Client: The target is bacterial ribosomal RNA large subunit methyltransferase H: MKRVEILVVGRLKERGLRALCDDYYRRCKQSIEVHEREVSSIEDVARDLERGRRAFVVALDERGEQLTSRDFAARLASWRARADASRLVFLVGGADGLGDALRARADATISLSTMTLAHRVARVVFAEQLYRAVSIQQGAPYHRD

The starting binder, an 84-residue minibinder, is: GGRDDADDRAERLVELMARVMHRLDELNEEYRREAEKGGLTPETEERFRRRYDDFLRELREFFRELAELDEEDEEAARRFRRRR

Co-folded model of the target and the binder:
């Protein structure tokens, strides 16, 4: 799958932060096409997942599996290669999180940090981590050991 | 007031980060051009490594400052709700 979808509960009000996220998504373009959508509620997320084609769903949650950047890059490649789904969808919750129902529906749950992240930080951190994973896969200089 | 001040700090922080991201563009372009000239010497590779590490250090500071602003906003919101 070349397309990666991000469903985010809530709005980034700061236009500069949205632009920064979009900048990181644009930098992924040679590897993946990132499509982010802001939705009003977790119920809207559930509706999108039910209406669309079969999705492999990855939830971002503080209780999820904590991955190194290399682990995330490997997982991303593996999830993109799946034949049993036509969409790869990341879920990013708002201030109240994703809720138990969406966590239970997710095919995988990962954590970006051992600390609880506020919604502004979580959005920008995820955008950066996605670009970092792409850079690792490509052997680009942005992330090197 | 206080909310407008926090919004101003966030906008200034993001504007500074936008300039830092422009340096990333320049760094990537310079690295690409040097690699196309027939590869990089180990010495040049190490200089680029340090420049990328410096960028990533600035990015971590940006995330730390942004997280501090988010915590301040959440604390202020809790105080406002308690008055009700």
């Amino acid at each position: 799958m070349k397309r990666v979808e991000i469903l985010v509960v809530g709005r980034l009000k700061e236009r500069g932060l949205r632009a920064l996220c979009d900048d990181y998504y644009r930098r992924c373009k040679q590897s993946i096409e990132v499509h982010e959508r802001e939705v009003s509620s977790i119920e809207d997320v559930a509706r999108d997942l039910e209406r669309g084609r079969r999705a492999f769903v990855v939830a971002l949650d503080e209780r999820g599996e904590q991955l190194t950047s290399r682990d995330f890059a490997a997982r991303l490649a593996s999830w993109r290669a799946r034949a049993d789904a036509s969409r790869l969808v990341f879920l990013v919750g708002g201030a109240d999180g994703l809720g138990d129902a969406l966590r239970a529906r997710a095919d995988a749950t990962i954590s970006l940090s051992t600390m609880t992240l506020a919604h502004r930080v979580a959005r920008v951190v995820f955008a950066e981590q996605l670009y970092r994973a792409v850079s690792i896969q490509q052997g680009a200089p942005y992330h090197r050991d | 007031g206080g909310r407008d001040d926090a919004d101003d700090r966030a906008e200034r922080l993001v504007e500074l980060m936008a300039r830092v991201m422009h340096r990333l563009d320049e760094l990537n372009e310079e690295y690409r051009r040097e690699a196309e000239k027939g590869g990089l010497t180990p010495e040049t590779e190490e200089r680029f490594r340090r420049r990328y590490d410096d960028f990533l250090r600035e990015l971590r500071e940006f995330f730390r400052e942004l997280a501090e602003l988010d915590e301040e906003d959440e604390e202020a919101a809790r105080r406002f709700r308690r008055r009700r």

Where do they meet?

Consultant: Two binder helices lie across a helical surface and its neighbouring loops. The target offers nonpolar patches at Leu17, Leu20, Val121, Val124 and Val125, a loop bearing Pro141 and Tyr142, and positive charges at Arg27, Arg120 and Arg144. All structures and binding changes here are computed, not measured. Each variant is compared with the template, the best binder so far.

Client: Which binds more tightly, the template or a variant with phenylalanine 55 to leucine, arginine 60 to isoleucine and leucine 66 to alanine?

Consultant: The template, by a wide predicted margin. Its Phe55 rests against target Tyr142 and its Leu66 against target Leu17 and Val121, while Arg60 has no stable partner. The variant cannot be placed reliably. Shrinking those nonpolar side chains may leave gaps, but no swap is isolated.

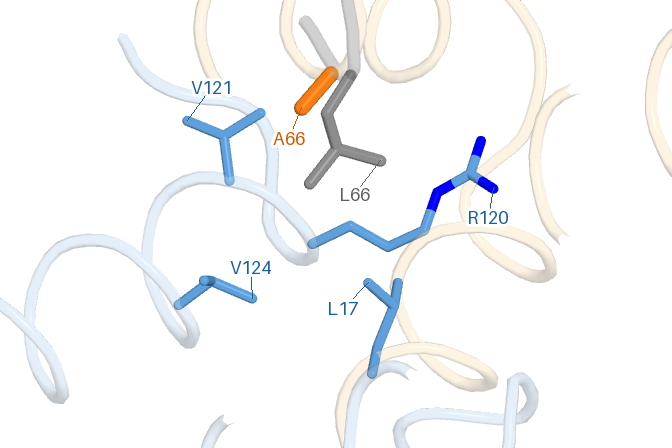
Leucine 66 to alanine, overlaid on the earlier pose near target Leu17 and Val121, with the old side chain gray, the new orange and target residues blue. Throughout, dashed lines are the polar contacts of just the one model drawn; some don't hold up in repeat predictions, and the text doesn't count them.

Client: How does asparagine 28 to methionine affect binding?

Consultant: Very unfavourably, in the prediction. Binder Asn28, on the first helix, only grazes target Arg27 and Tyr131, and the variant has no dependable pose. A small polar group may suit this spot, though such light contacts hardly explain the size of the loss.

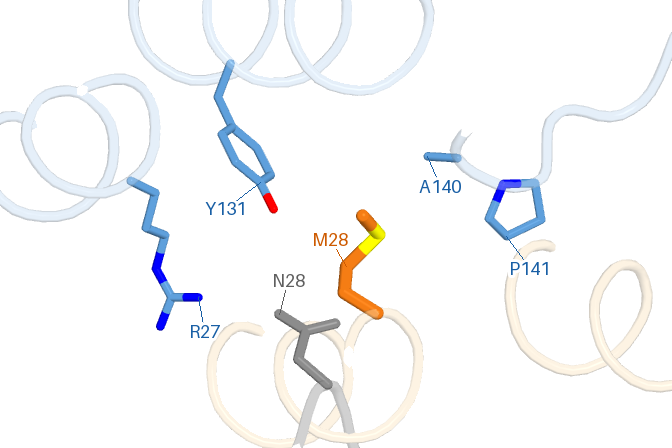
Asparagine 28 to methionine, beside target Arg27 and Tyr131.

Client: Is phenylalanine 62 to methionine with alanine 67 to tryptophan likely to hurt?

Consultant: Yes, it likely hurts badly. Binder Phe62 covers target Leu20, and Ala67 just reaches target Val121. The new arrangement is uncertain, so the lost ring, crowding by tryptophan or both could be responsible.

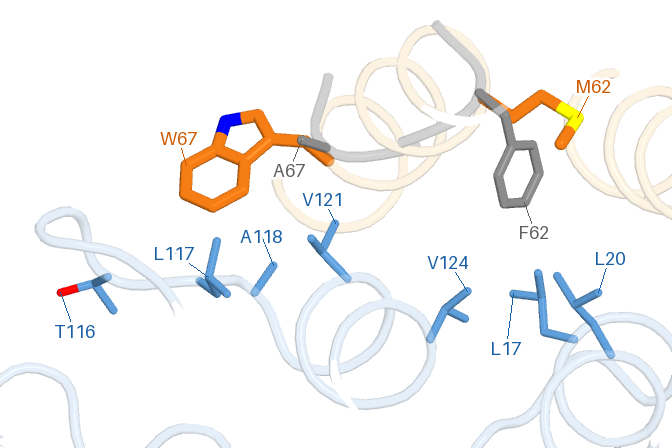
Phenylalanine 62 to methionine and alanine 67 to tryptophan, near target Leu20 and Val121.

Client: Better, worse or a tie for tyrosine 52 to phenylalanine with leucine 69 to isoleucine?

Consultant: Much worse, as modelled. Binder Tyr52 lies against target Pro141 and Tyr142, while Leu69 skims target Arg120. Dropping a hydroxyl and adding a branch less suited to helices are modest changes, and without a reliable pose the cause stays open.

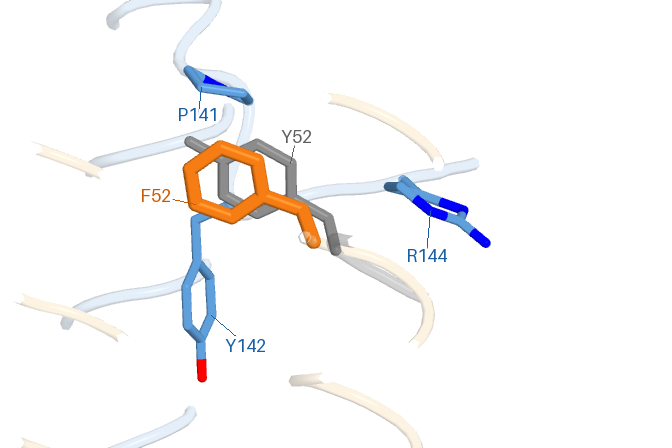
Tyrosine 52 to phenylalanine, by target Pro141 and Tyr142.

Client: What is expected from aspartate 70 to serine with glutamate 74 to alanine?

Consultant: Likely weaker binding than the template's. Binder Asp70 sits against target Ala118 and Arg120, forms a salt bridge with that arginine and hydrogen-bonds to the backbone of target Val121. Binder Glu74 only brushes target Ala118. The variant's placement is unclear, but serine cannot supply the charge for that bridge.

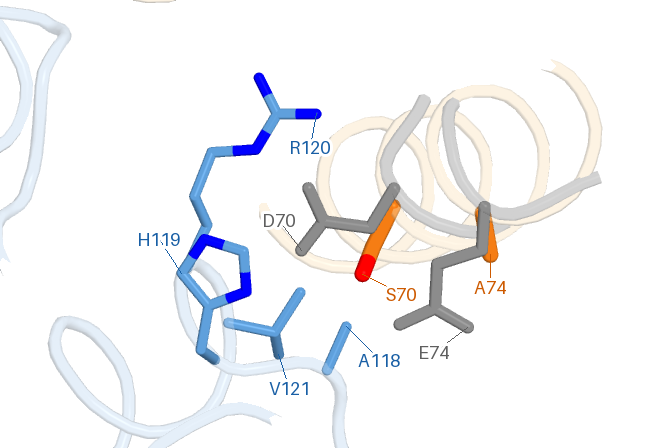
Aspartate 70 to serine and glutamate 74 to alanine, overlaid on the earlier pose near target Ala118, Arg120 and Val121.

Client: Does tyrosine 52 to methionine with phenylalanine 63 to isoleucine bind more tightly or more loosely?

Consultant: More loosely, the prediction says. The binder gives up its rings against target Pro141 and Tyr142 and against target Val124, Val125 and Glu128. No trustworthy pose emerges, though the replacements may cover those surfaces less well.

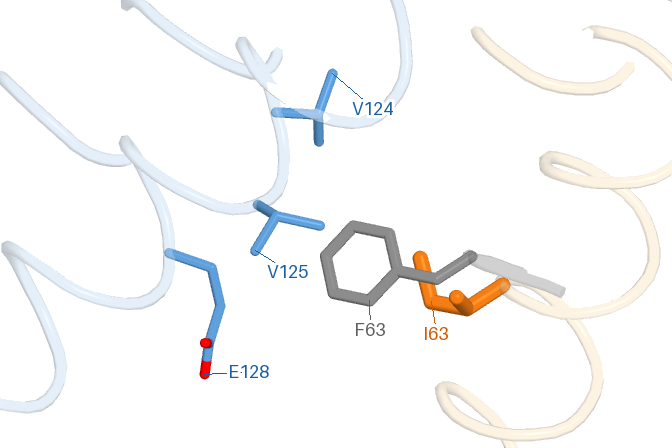
Phenylalanine 63 to isoleucine, overlaid on the earlier pose near target Val124, Val125 and Glu128.

Client: Which holds the target better, leucine 56 to phenylalanine or the template?

Consultant: The template is predicted to. Binder Leu56, on the second helix, leans on target Tyr142. The variant's position is unresolved, so the contacts cannot say why a ring fares worse in this setting.

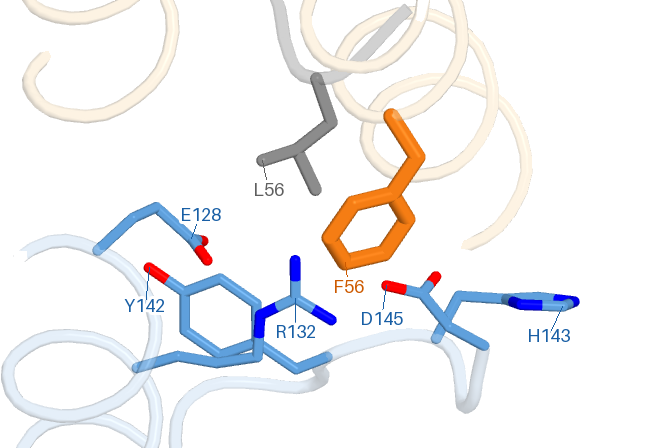
Leucine 56 to phenylalanine, near target Arg132, Tyr142 and His143.

Client: What is the effect of phenylalanine 55 to lysine with alanine 67 to tyrosine?

Consultant: Predicted binding suffers greatly, and the pose becomes uncertain. A flexible, charged chain replaces the ring against target Tyr142, and a bulky ring replaces the methyl beside target Val121. Either could be costly.

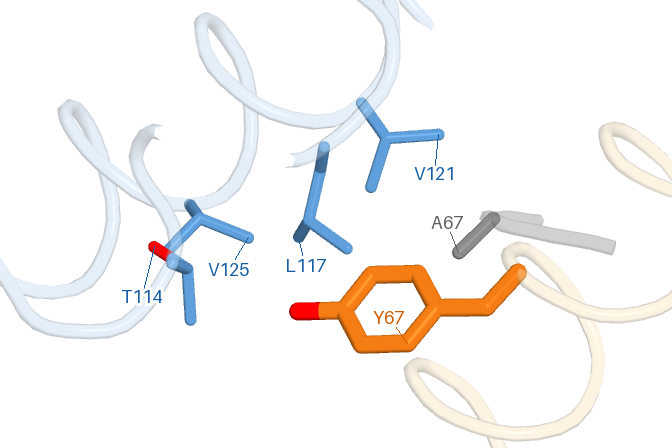
Alanine 67 to tyrosine, near target Leu117, Val121 and Val125.

Client: Would arginine 60 to glutamate harm the interaction?

Consultant: No, it should help. Neither side chain makes a lasting target contact here, so contacts don't explain the gain. Plausibly, a negative charge sits more comfortably near the target's arginines. This variant becomes the template.

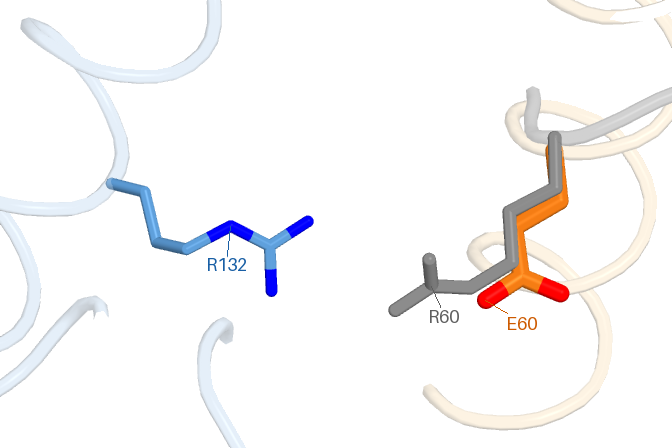
Arginine 60 to glutamate, with target Arg132.

Client: How would you tag leucine 56 to phenylalanine with phenylalanine 63 to tyrosine: better, worse or tie?

Consultant: Better, by prediction, and both swaps are kept. Where binder Leu56 meets only target Tyr142, Phe56 also reaches Arg132, His143 and Arg144. Binder Tyr63 stays on target Val124 and Val125 but leaves Glu128, and binder Arg49 loses target Arg144.

The wider reach of Phe56 may help, yet that swap alone fares worse in the starting binder. Its value seems to depend on Glu60, Tyr63 or both, or else Tyr63 supplies the gain.

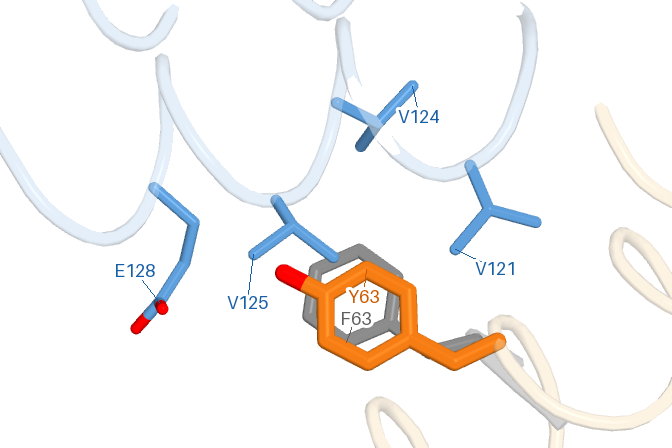
Phenylalanine 63 to tyrosine, near target Val124, Val125 and Glu128.

Client: What is the outlook for leucine 59 to methionine with aspartate 70 to alanine?

Consultant: Binding is likely much impaired. Binder Leu59 lies against target Glu128, and Asp70 now bonds to the backbone of both target Arg120 and Val121, alongside its salt bridge. Alanine can make none of these side-chain bonds, but the pose is unsettled and methionine may share the blame.

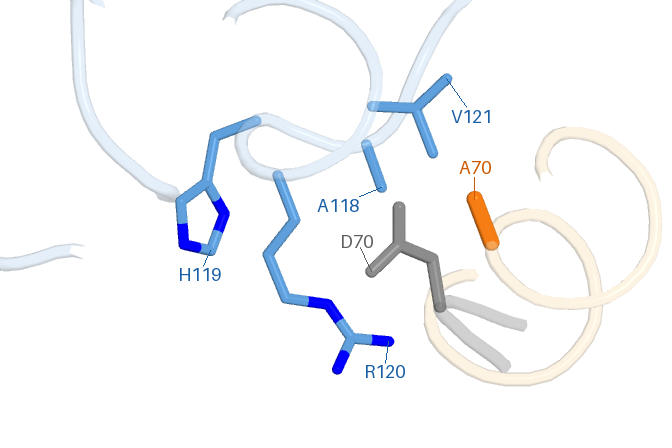
Aspartate 70 to alanine, near target Ala118, Arg120 and Val121.

Client: Is aspartate 70 to asparagine alone tighter or looser?

Consultant: Far looser, as computed, with no reliable placement. Asparagine keeps roughly the same shape but lacks the charge, which suggests that target Arg120 and the nearby backbone want a carboxylate.

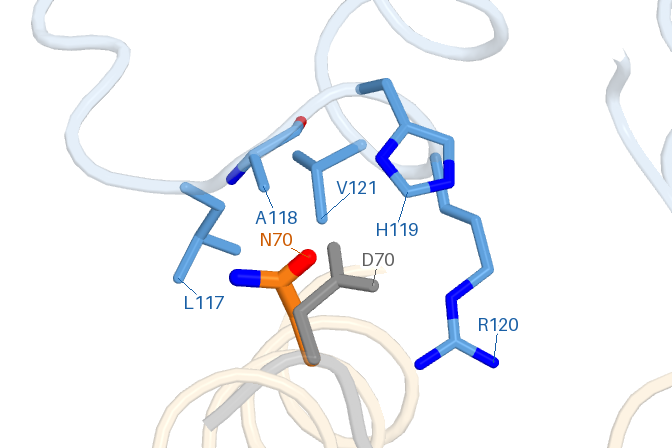
Aspartate 70 to asparagine, near target Arg120 and Val121.

Client: Between aspartate 70 to glycine and the template, which binds more tightly?

Consultant: The template, by a large predicted margin. Binder Gly70 makes only glancing contact with target Arg120, and the salt bridge and backbone bonds vanish. Binder Leu66 also loses target Arg120 and Val124, so the aspartate seems to hold its neighbours in place too.

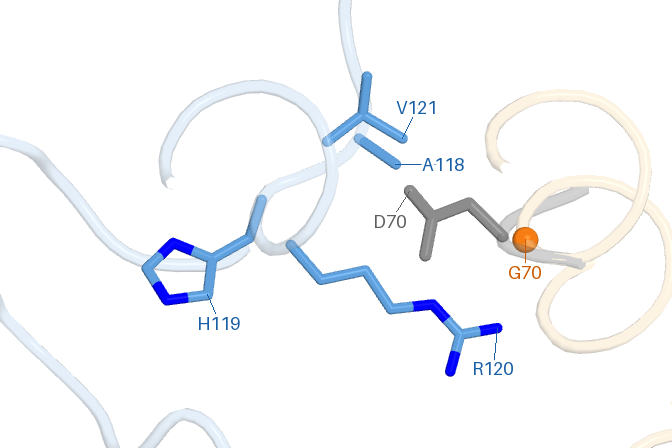
Aspartate 70 to glycine, near target Ala118, Arg120 and Val121.

Client: How would you characterise phenylalanine 62 to tyrosine?

Consultant: Strongly unfavourable for modelled binding. Binder Phe62 sits on target Leu20, and the variant has no clear pose. The added hydroxyl may be crowded or lack a hydrogen-bond partner in this greasy patch.

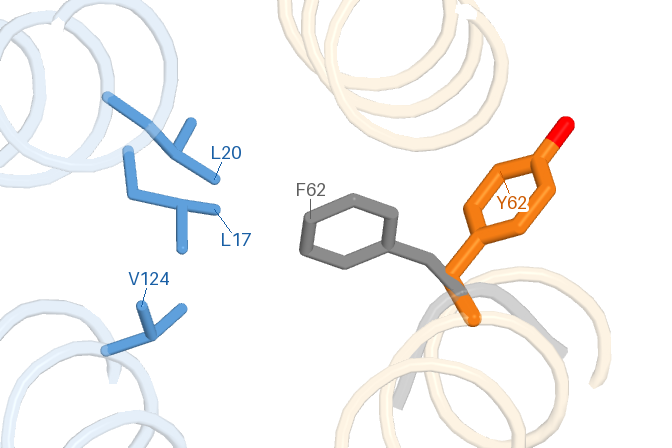
Phenylalanine 62 to tyrosine, near target Leu17, Leu20 and Val124.

Client: Is phenylalanine 56 to proline with leucine 69 to tryptophan likely to do damage?

Consultant: Yes, probably a great deal. Pro56 loses the ring's hold on target Arg132, Tyr142, His143 and Arg144, and may distort the binder's second helix. Binder Phe55 also leaves target Tyr142, and Met21 leaves target Leu20. Trp69 trades a backbone hydrogen bond to target Arg120 for contact with it and target Glu14, and binder Tyr63 regains target Glu128, but these evidently don't compensate.

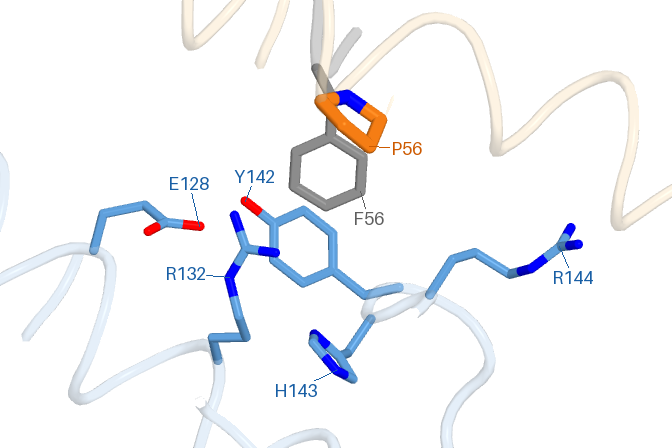
Phenylalanine 56 to proline, near target Arg132, Tyr142, His143 and Arg144.

Client: Better, worse or tie for alanine 18 to phenylalanine, alanine 35 to arginine and alanine 77 to lysine?

Consultant: Better in the prediction, so all three enter the template. None of those alanines has a persistent target contact. Now Phe18 spreads over target Ala19, Leu20 and Asp23, Arg35 grazes target Gly139, and Lys77 stays clear. Binder Leu66 loses target Arg120 and Val124, and Leu69 loses its backbone bond to Arg120. The new surface covered by Phe18 is a plausible cause, but no variant isolates it.

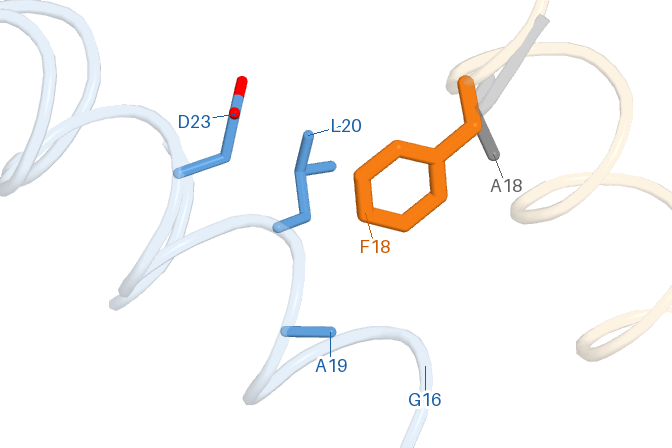
Alanine 18 to phenylalanine, near target Ala19, Leu20 and Asp23.

Client: What should I expect from methionine 21 to leucine?

Consultant: Likely a severe loss. Binder Met21 spans target Leu20, Tyr24 and Arg27. Leucine keeps the latter two and adds a backbone hydrogen bond to Arg27, but misses Leu20. Farther off, binder Phe56 loses target His143 and Arg144, and Glu60 loses a salt bridge it makes with Arg144 in this template. The shorter, branched side chain may shift how the whole binder sits.

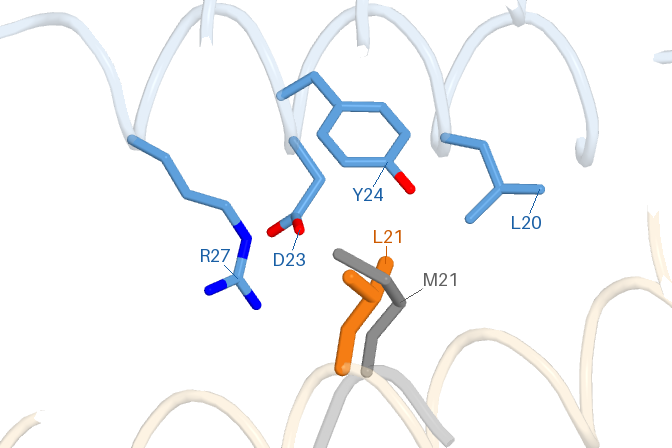
Methionine 21 to leucine, near target Leu20, Tyr24 and Arg27.

Client: Does asparagine 28 to aspartate with aspartate 53 to asparagine tighten or loosen binding?

Consultant: It is predicted to loosen it. In this template, binder Asn28 hydrogen-bonds to target Tyr131, whereas Asp28 only skims target Arg27, Tyr131 and Pro141. Asn53 loses the aspartate's faint contact with target Arg144, and binder Phe56 and Glu60 lose that arginine too. Binder Asp70 regains bonds to the target backbone at Arg120 and Val121, apparently too little to offset this. The template stays.

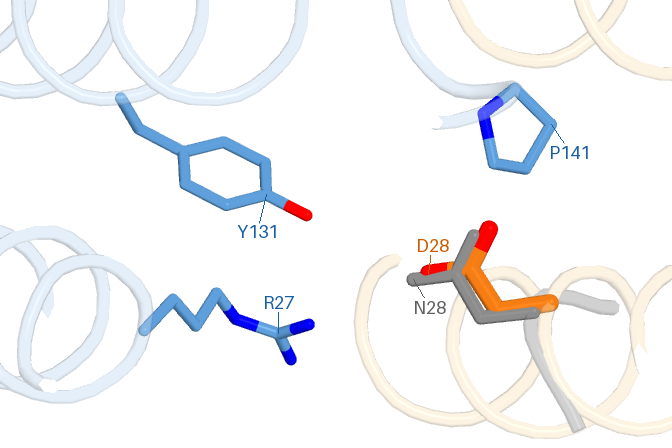
Asparagine 28 to aspartate, near target Arg27, Tyr131 and Pro141.

Client: Which design is best overall?

Consultant: The one carrying Phe18, Arg35, Phe56, Glu60, Tyr63 and Lys77. It is predicted to bind far better than the starting binder, with a confidently modelled interface.

Its sequence is: GGRDDADDRAERLVELMFRVMHRLDELNEEYRREREKGGLTPETEERFRRRYDDFFRELEEFYRELAELDEEDEEAKRRFRRRR

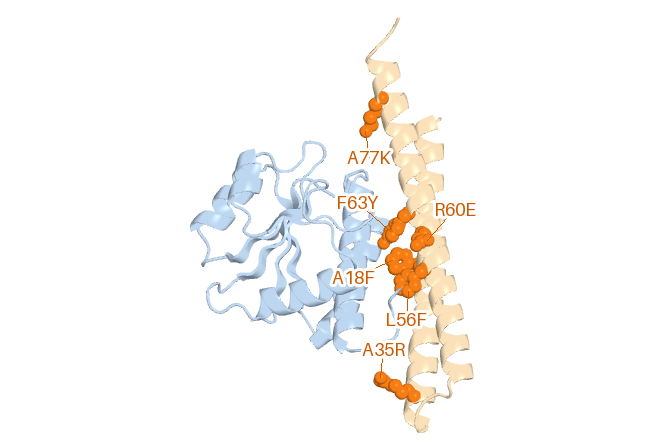
The final complex, with the target pale blue, the binder pale orange and side chains that differ from the start as orange spheres.

Client: So what does this target want from a binder?

Consultant: The predictions favor nonpolar cover flanked by acidic side chains. Binder Val14, Met17, Phe18, Met21, Phe62 and Leu66 cover the area around target Leu17 and Leu20, with flexible methionine preferred at 21 and a ring without a hydroxyl at 62. Binder Tyr63 covers target Val124 and Val125. Binder Tyr31, Tyr52, Phe55 and Phe56 bring rings to the target's Pro141 and Tyr142 loop, though Phe56 is favored only in the company of Glu60 and Tyr63.

Binder Asp70 has the clearest support among the acids, pairing with target Arg120 alongside Asp73. Binder Asp25 pairs with target Arg27, Glu60 with target Arg144, and the neutral amide of Asn28 bonds to target Tyr131.

The predictions argue against removing the charge at binder position 70, or placing leucine at 21, methionine at 28 or tyrosine at 62. Proline at 56, large rings at 67 and losing the ring at 52 or 55 also look risky, though that evidence comes only from combined swaps.